# Fitting a minibinder to the catalytic subunit of molybdopterin synthase

The surface covered by this binder is a patchwork of strands, loops and helix edges on the catalytic subunit of eukaryotic molybdopterin synthase. It mixes exposed aromatic rings with polar side chains and open stretches of backbone.

Target sequence: MIDLKIVNSELDIGSAMNSVNSPQCGAISIFIGTTREHFNGNKVKTLFYEAYESMALNEMKSITVLTRQKWPEVVNIAIHHRIGEVKVREASVVIAASSPHRKHAQEAVSFILERLKTTVPIFKKEQYEDGSGVWKANEECAWKSNN

Starting minibinder, 69 residues: QRLSDDELRERLREVLPKGFGVDADAFYEGMQRDVAAALEEGPAALEKLIKEVPEPLREVMRALVEAAQ

The two are predicted to dock like this:
């Protein structure tokens, strides 16, 4: 089961978790990306996300194929990304993976997150309390590709 | 008046994030395929394509749509 979504509303974390659950699995690993209050000393009001949706979904699908090739025991994967306004403390992304064993689920989620940041065309604009905004890549603190 | 294919590819490289792991030419060709598909659907699909792409990509997408017409 592969559950890929780009949504313009609050993420349903429980739905993502339930979509990857399976009697074959002994572990679910979940990453939730949230908006924090400060970035580089500036008080963040909101993050605003835009996605090139067709290419983003294609690339997310490719990431899931690569993930299953690296960890053949991984059973189900969910990647849900929110677009539009994401306020402080709200979730912008949830990544979930299930497997018989916890190590593979944990490694898969980490791999998916790194690939998502570097290959999926989702852009964020940081909007500060002074009304300014800056478009950035899908990662707030670090930008790199080592592939 | 219109930018050439090479000029549009360079514009795309300028707006993609540094360290973006997808080849810029492959990304551009994906945009071209989306334009071709939207062209077959009609003018409303082309307008939707321009509106739906992220703001940083919108200038390049608009130019691709213009060049396809």
């Amino acid at each position: 089961m592969i559950d890929l979504k780009i949504v313009n509303s609050e993420l349903d974390i429980g739905s993502a978790m339930n979509s990857v659950n399976s009697p074959q699995c002994g572990a679910i690993s979940i990453f939730i990306g949230t908006t924090r209050e400060h970035f580089n000393g500036n008080k963040v009001k909101t993050l605003f996300y835009e996605a090139y949706e067709s290419m983003a979904l294609n690339e997310m699908k490719s990431i899931t194929v690569l993930t299953r090739q690296k960890w053949p025991e991984v059973v189900n994967i969910a990647i849900h990304h929110r677009i539009g306004e994401v306020k402080v403390r709200e979730a912008s992304v949830v990544i979930a993976a299930s497997s018989p064993h916890r190590k593979h689920a944990q490694e898969a989620v980490s791999f998916i997150l790194e690939r998502l940041k570097t290959t999926v065309p989702i852009f964020k604009k940081e909007q500060y309390e002074d009304g300014s905004g800056v478009w950035k890549a899908n990662e707030e603190c670090a930008w790199k590709s080592n592939n | 008046q219109r930018l050439s294919d090479d000029e549009l590819r360079e514009r795309l490289r300028e707006v993609l994030p540094k360290g973006f792991g997808v080849d810029a030419d492959a990304f551009y060709e994906g945009m071209q395929r989306d334009v071709a598909a939207a062209l077959e659907e009609g003018p409303a699909a082309l307008e939707k394509l321009i509106k739906e792409v992220p703001e940083p990509l919108r200038e390049v997408m608009r130019a691709l749509v213009e060049a396809a017409q």

All structures here were computed, and the effect of each change was judged from a predicted interface, with nothing measured. Each trial was compared with the reference, the best design up to that point. Edited residues always belong to the binder, and the partners they touch belong to the target.

## 1. Lys18→Val, Phe27→Tyr, Pro56→Ala

Lys18 grazed the target's Trp143, Phe27 in helix 2 lay against Tyr52, Met55 and Pro121, and Pro56 in helix 4 touched Phe123 and Trp135.

Predicted binding was weaker. Tyr27 hydrogen-bonded to the Thr119 backbone but left Tyr52, Ala56 no longer reached Trp135, and Val18 had no lasting partner. The binder's loop also lost its backbone bond to Thr118. These losses may have outweighed the new bond.

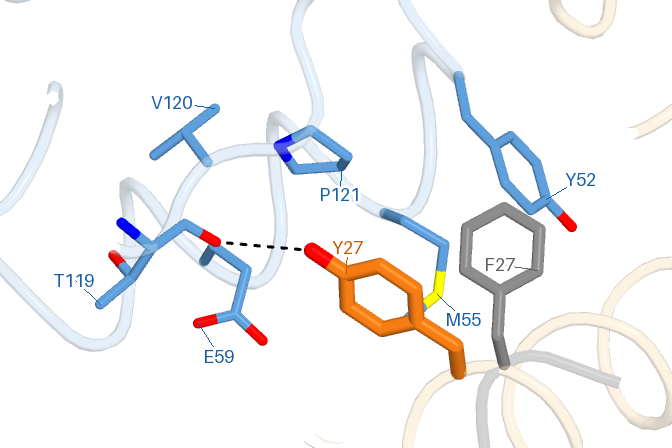
Phe27→Tyr beside the target's Tyr52, Met55, Thr119 and Pro121, with the old side chain gray, the new one orange and target residues blue. Only one of the repeated predictions is pictured each time, with dashes for its possible hydrogen bonds; the description keeps to bonds found in a majority of the models.

## 2. Leu16→Met, Gly19→Ser, Met31→Ile

Leu16 in helix 1 brushed Phe123, Gly19 in the following loop skimmed Thr118, Trp143 and Lys144, and Met31 rested on Tyr52.

The calculation disfavored the set. Met16 settled against Phe123 and Ile31 kept Tyr52, but the loop lost its contacts from Gly21 to Thr118 and Val22 to Thr119. Replacing a flexible glycine may have reshaped it.

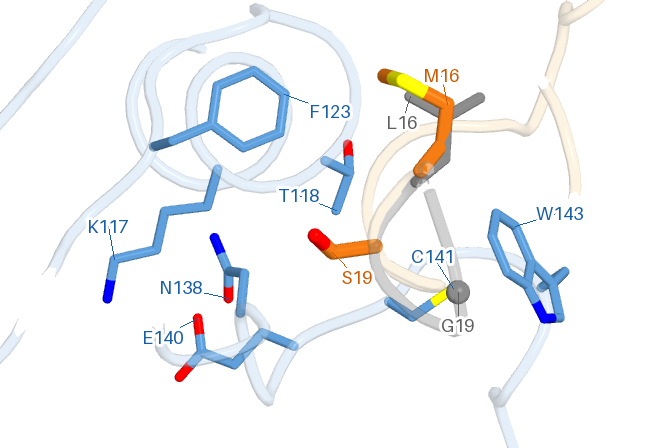
Gly19→Ser and Leu16→Met near the target's Thr118, Phe123 and Trp143.

## 3. Phe20→Val, Phe27→Leu, Asp34→Arg

The loop's Phe20 covered Thr118, Thr119 and Pro121, next to Phe27's patch. Asp34 in helix 2 hydrogen-bonded to the target's Tyr52 and Ser54.

Computed binding fell sharply, and the binder could not be placed reliably. Shrinking both rings while reversing a charge probably removed too much support at once.

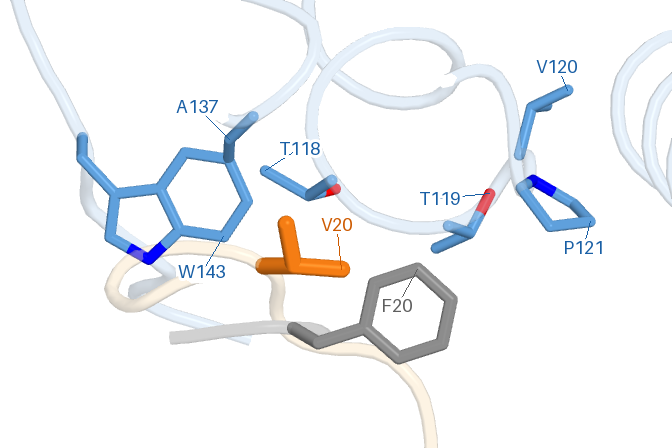
Phe20→Val, overlaid on the reference pose, near the target's Thr118, Thr119 and Pro121.

## 4. Phe27→Leu, Asp34→Ile, Val53→Trp

Phe27, Asp34 and the loop residue Val53 all leaned on the target's Tyr52.

This variant ranked far lower, with its position uncertain. Isoleucine cannot make aspartate's side-chain hydrogen bonds, and tryptophan may have crowded the space valine occupied.

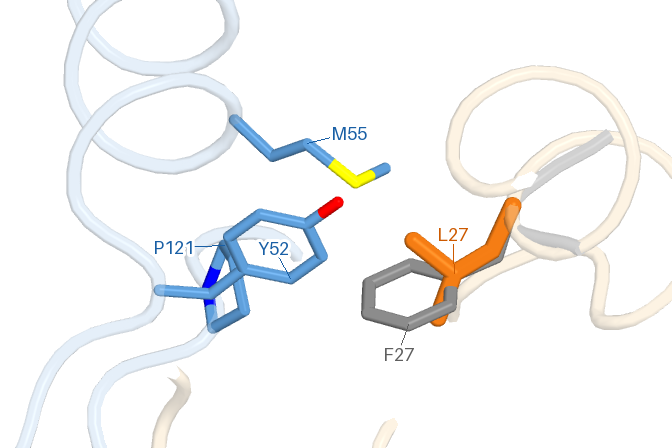
Phe27→Leu, overlaid on the reference pose, beside the target's Tyr52, Met55 and Pro121.

## 5. Gly21→Glu, Asp34→Ser, Leu49→Val

Gly21 bonded backbone to backbone with Thr118, Asp34 held Tyr52 and Ser54, and Leu49 in helix 3 just reached Tyr52.

The edits were expected to reduce affinity greatly, and no dependable complex emerged. Serine is polar but perhaps too short to stand in for aspartate.

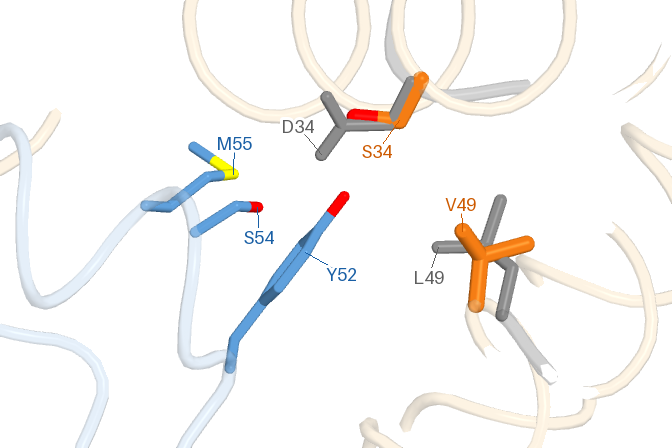
Asp34→Ser and Leu49→Val, overlaid on the reference pose, near the target's Tyr52 and Ser54.

## 6. Pro17→Phe, Phe20→Tyr, Val53→Tyr

Pro17 in helix 1 met Phe123 and Trp143, Phe20 lay over Thr118, Thr119 and Pro121, and Val53 touched Tyr52.

Predicted binding was much weaker, and the docking was unresolved. Every replacement was larger, so crowding is a possible cause.

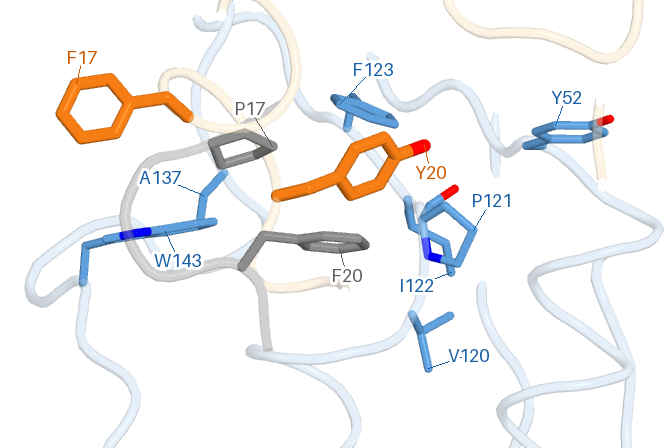
Phe20→Tyr and Pro17→Phe, overlaid on the reference pose, near the target's Pro121, Phe123 and Trp143.

## 7. Lys18→Arg, Leu49→Pro, Pro56→Tyr

Lys18 and Leu49 made glancing contact with Trp143 and Tyr52 respectively, while Pro56 nestled against Phe123 and Trp135.

The calculation strongly disfavored this variant and gave it no trustworthy placement. Proline could have disrupted helix 3, and tyrosine may not have fitted Pro56's compact site.

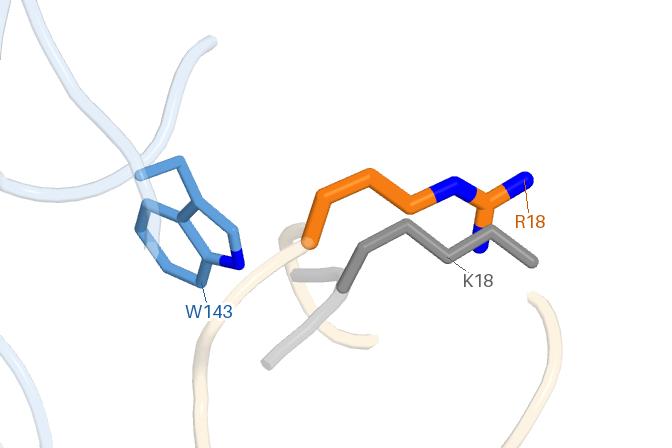
Lys18→Arg, overlaid on the reference pose, beside the target's Trp143.

## 8. Phe20→Leu, Val22→Glu, Met31→Gln

The loop residues Phe20 and Val22 shared the target's Thr119, with Phe20 also on Thr118 and Pro121. Met31 lay against Tyr52.

Computed binding went down. The binder shifted, Leu20 moved toward Met55 and Glu59, and Glu22 found no stable partner. Gln31 hydrogen-bonded to Tyr52, but that apparently did not offset lost nonpolar contact, including Phe27's with Pro121.

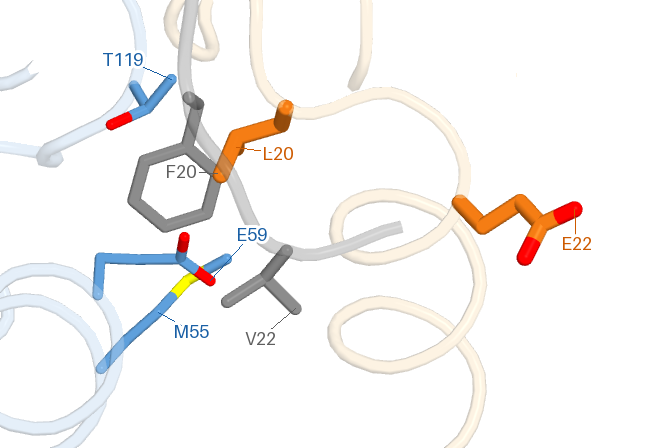
Phe20→Leu and Val22→Glu near the target's Met55, Glu59 and Thr119, with the old binder overlaid on the new pose.

## 9. Lys18→Arg, Gly21→Ser, Phe27→Trp

Lys18 lightly touched Trp143, Gly21 made the backbone bond to Thr118, and Phe27 spanned Tyr52, Met55 and Pro121.

The variant ranked higher, and all three edits were carried into the new reference. Arg18 lay against Trp143, a pairing that suits arginine's flat, charged tip. Ser21 preserved the backbone bond. Trp27 left Tyr52 but added Val120 and Phe123, and the binder's Leu16 and Phe20 also closed on Phe123. Fuller coverage of this nonpolar patch plausibly helped, though no edit can be credited alone.

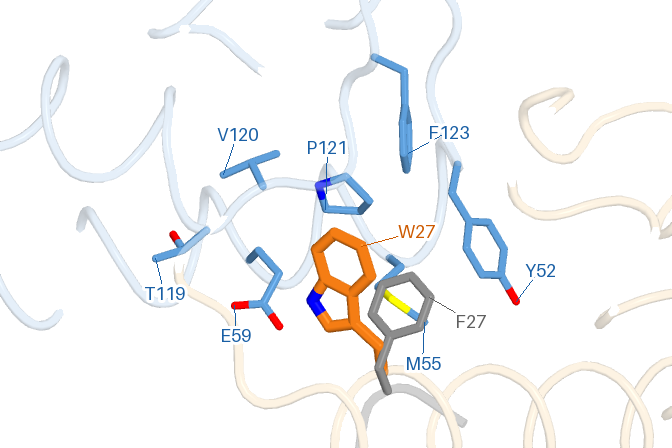
Phe27→Trp among the target's Met55, Val120, Pro121 and Phe123.

## 10. Arg18→Leu, Phe20→Leu, Arg58→Ile

Arg18 rested on Trp143, Phe20 now touched Phe123 and Ala137, and Arg58 in helix 4 was only loosely near Glu50.

These changes were expected to reduce affinity. Leu18 moved to Ala137, Leu20 moved to Thr118, and Ile58 had no consistent contact. The binder's Leu16 and Pro17 also left Phe123, so uncovering that ring was a likely cost.

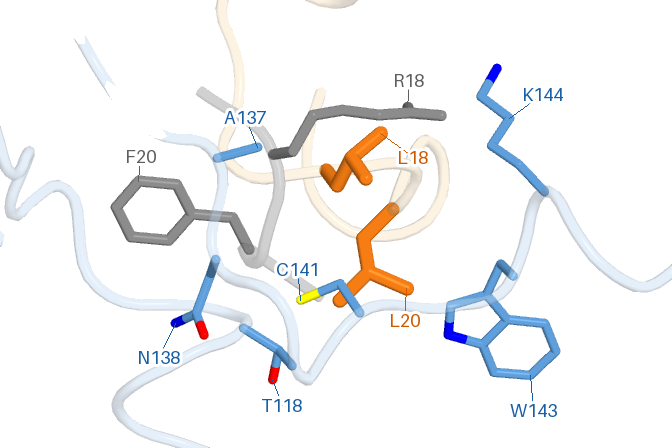
Phe20→Leu and Arg18→Leu near the target's Thr118, Ala137 and Trp143, with the old binder overlaid on the new pose.

## 11. Arg18→Asp, Gly30→Pro, Asp34→Asn

Arg18 contacted Trp143. In helix 2, Gly30 skimmed Tyr52 and Met55, and Asp34 bonded to Tyr52 and Ser54.

Predicted binding weakened drastically. The pose changed, Asp18 lost contact, and Asn34 kept the bond to Tyr52 but not to Ser54. An amide may be an incomplete substitute for the carboxylate, although Pro30 could also have distorted the helix.

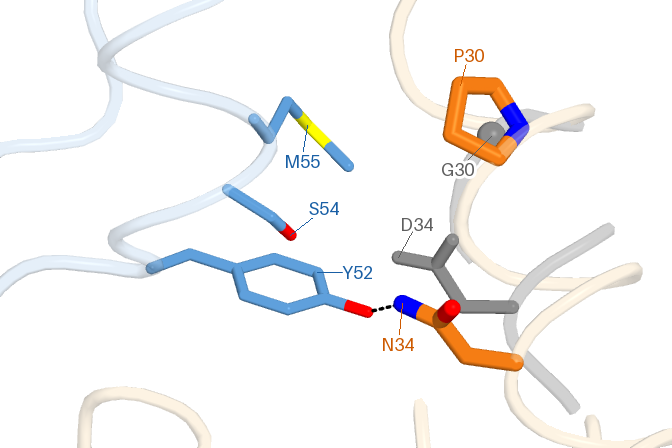
Asp34→Asn and Gly30→Pro beside the target's Tyr52, Ser54 and Met55.

## 12. Pro54→Arg, Pro56→Leu, Leu57→Ile

The binder's Pro54 fitted against Glu50, Ala51, Tyr52 and Phe123. Just after it, Pro56 touched Phe123 and Trp135, and Leu57 bridged Tyr52 and Phe123.

The design ranked far below the reference, and its placement was unreliable. Prolines offer both a rigid backbone and a ring that stacks against aromatics, so losing both probably undid this turn's fit.

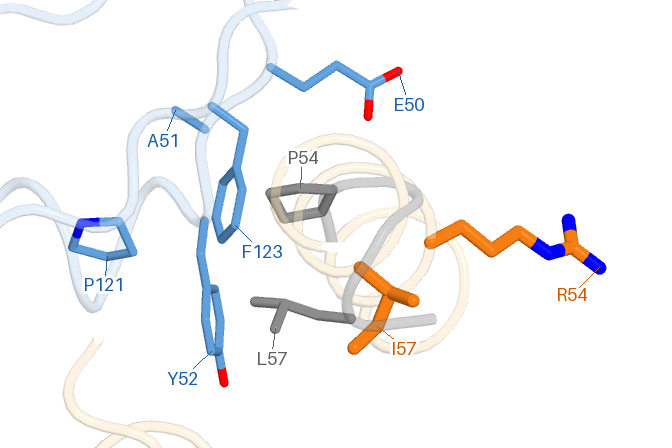
Pro54→Arg and Leu57→Ile, overlaid on the reference pose, near the target's Glu50, Tyr52 and Phe123.

## 13. Glu14→Gln, Arg18→Ile, Trp27→Met

Glu14 in helix 1 had no regular partner, Arg18 lay on Trp143, and Trp27 covered Met55, Val120, Pro121 and Phe123.

Computed binding was essentially unchanged, and the reference stayed. In a shifted pose, Met27 retained only Met55 and Pro121, while Gln14 reached Trp143. The backbones of Ile18 and Leu16 bonded to those of the target's Lys136 and Asn138, which may have compensated for the lost ring.

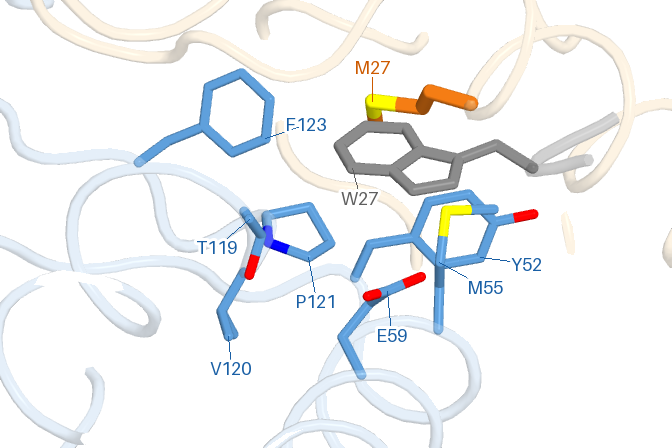
Trp27→Met among the target's Met55, Val120, Pro121 and Phe123.

## 14. Pro17→Ala, Ser21→Lys, Trp27→Tyr

Pro17 touched Phe123, Trp135 and Lys136, Ser21 bonded to the Thr118 backbone, and Trp27 stretched from Met55 to Phe123.

The calculation favored this combination, which became the reference and kept Arg18. Ala17 made no lasting contact, Lys21 maintained the backbone bond, and Tyr27 met Tyr52, Met55 and Pro121. The binder's Val15 reached Phe123, Leu16 reached Pro121, and Phe20 reached Val120, suggesting that helix 1 had settled more snugly. Tyr27 had also appeared in the lower-ranked trial 1, so the accompanying residues evidently mattered.

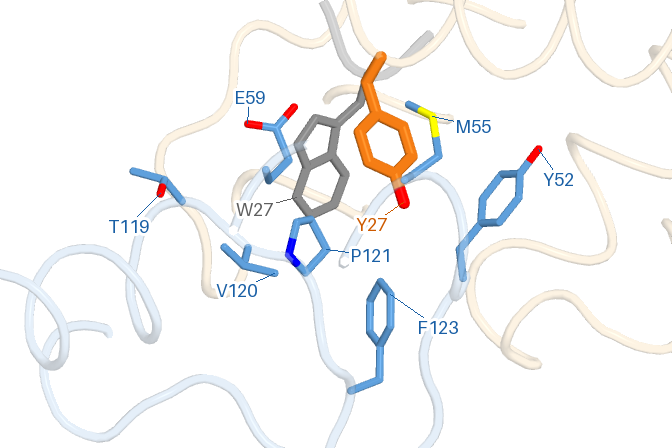
Trp27→Tyr beside the target's Tyr52, Met55 and Pro121.

## 15. Leu16→Ile, Phe20→Tyr, Glu55→Val

Leu16 touched Pro121, and Phe20 sat among Thr118, Val120, Pro121 and Phe123. The binder's Glu55, in helix 4, hydrogen-bonded to Trp135 and, through its backbone, to Glu50.

A steep drop in computed binding followed. Ile16 kept Pro121, and Tyr20 gained bonds to the Ile122 and Asn138 backbones. However, Tyr20 left Phe123, Val22 lost Thr119 and Pro121, and Val55 could not hydrogen-bond to Trp135. The new polar contacts seem to have been a poor trade.

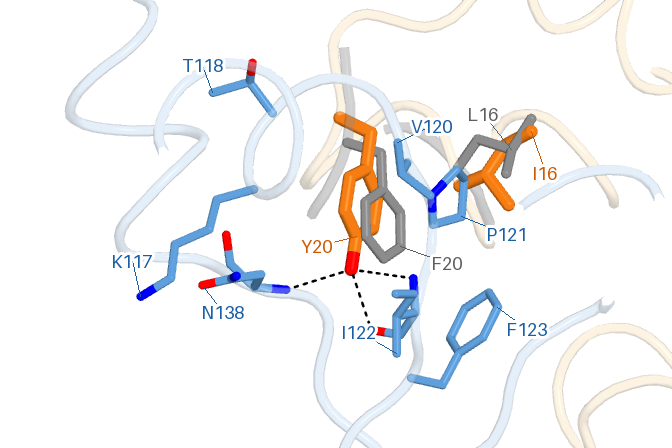
Phe20→Tyr and Leu16→Ile near the target's Pro121, Ile122, Phe123 and Asn138.

## 16. Val22→Ile, Pro56→Val, Leu57→Phe

Val22 lay on Thr119 and Pro121. Pro56 and Leu57 shared Phe123, also touching Trp135 and Tyr52 respectively.

The set was expected to reduce affinity substantially. Ile22 and Phe57 kept the same partners, but Val56 and the binder's unedited Glu55 both lost Trp135. The start of helix 4 may need its original shape to hold that ring.

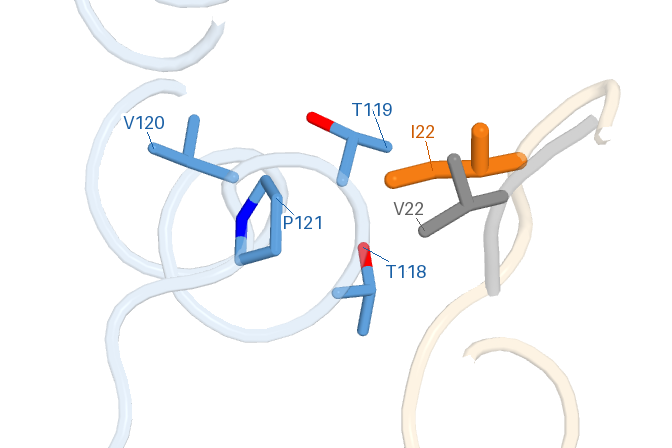
Val22→Ile near the target's Thr119 and Pro121.

## 17. Tyr27→Ser, Val53→His, Glu55→Met

Tyr27 covered Tyr52, Met55 and Pro121, Val53 abutted Tyr52, and the binder's Glu55 bonded to Glu50 and Trp135.

This design ranked much lower and had no convincing docked position. Serine probably left the nonpolar patch bare, while methionine gave up a strong hydrogen-bond acceptor.

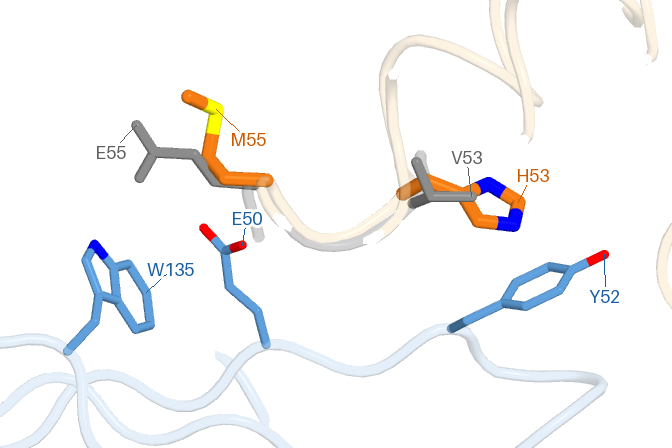
Glu55→Met and Val53→His near the target's Glu50, Tyr52 and Trp135.

## 18. Phe20→Tyr, Lys21→Ile, Pro54→Ser

Phe20 contacted Thr118, Val120, Pro121 and Phe123, and Lys21 bonded to the Thr118 backbone. The binder's Pro54 lay along Glu50, Ala51 and Tyr52 and against Phe123.

Predicted binding was far weaker, leaving the arrangement in doubt. Both contact loops had changed, and the responsible edit could not be identified.

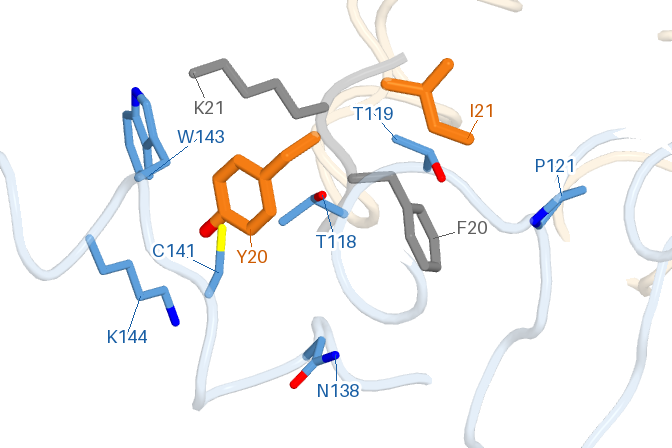
Phe20→Tyr and Lys21→Ile near the target's Thr118, Pro121 and Asn138.

## What this target wants from a binder

The best design came from trial 14. It ranked above the start, had a confidently predicted interface, and differed by Pro17→Ala, Lys18→Arg, Gly21→Lys and Phe27→Tyr.

Final sequence: QRLSDDELRERLREVLARGFKVDADAYYEGMQRDVAAALEEGPAALEKLIKEVPEPLREVMRALVEAAQ

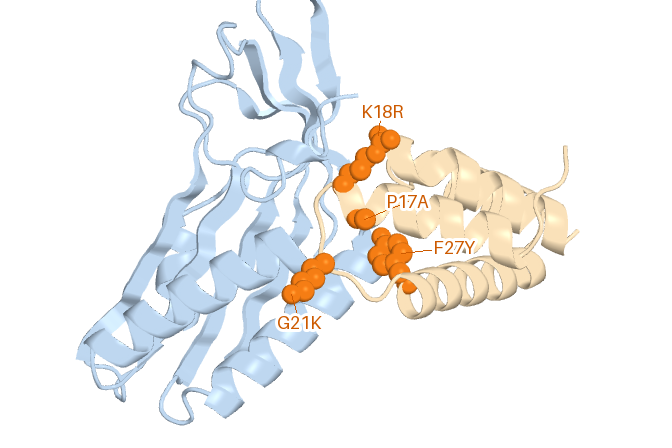
The final complex, with the target pale blue, the binder pale orange and side chains that differ from the start as orange spheres.

Because edits came in groups, the preferences at single positions remain inferences. The predictions favor nonpolar cover over the target's Pro121 and Phe123, supplied by the binder's Val15, Leu16, Phe20 and Val22. Binder position 27 suited a large side chain against Met55 and Pro121, with aromatics in both improvements and methionine tolerated once. Position 21 accepted glycine, serine or lysine, consistent with a contact made through its backbone.

Around the target's Tyr52, the predictions favor the binder's nonpolar Met31, compact Val53 and Leu57, along with Asp34, which also bonds to the target's Ser54. The binder's Pro54, Glu55 and Pro56 provide a rigid turn and a hydrogen-bond acceptor along the strands bearing Glu50, Phe123 and Trp135.

Every set that replaced the binder's Phe20, Asp34, Pro54, Glu55 or Pro56 ranked lower. The calculations also argue against aromatics at binder position 53, new prolines within helices 2 and 3, and extra hydrogen bonds gained at the expense of nonpolar contact.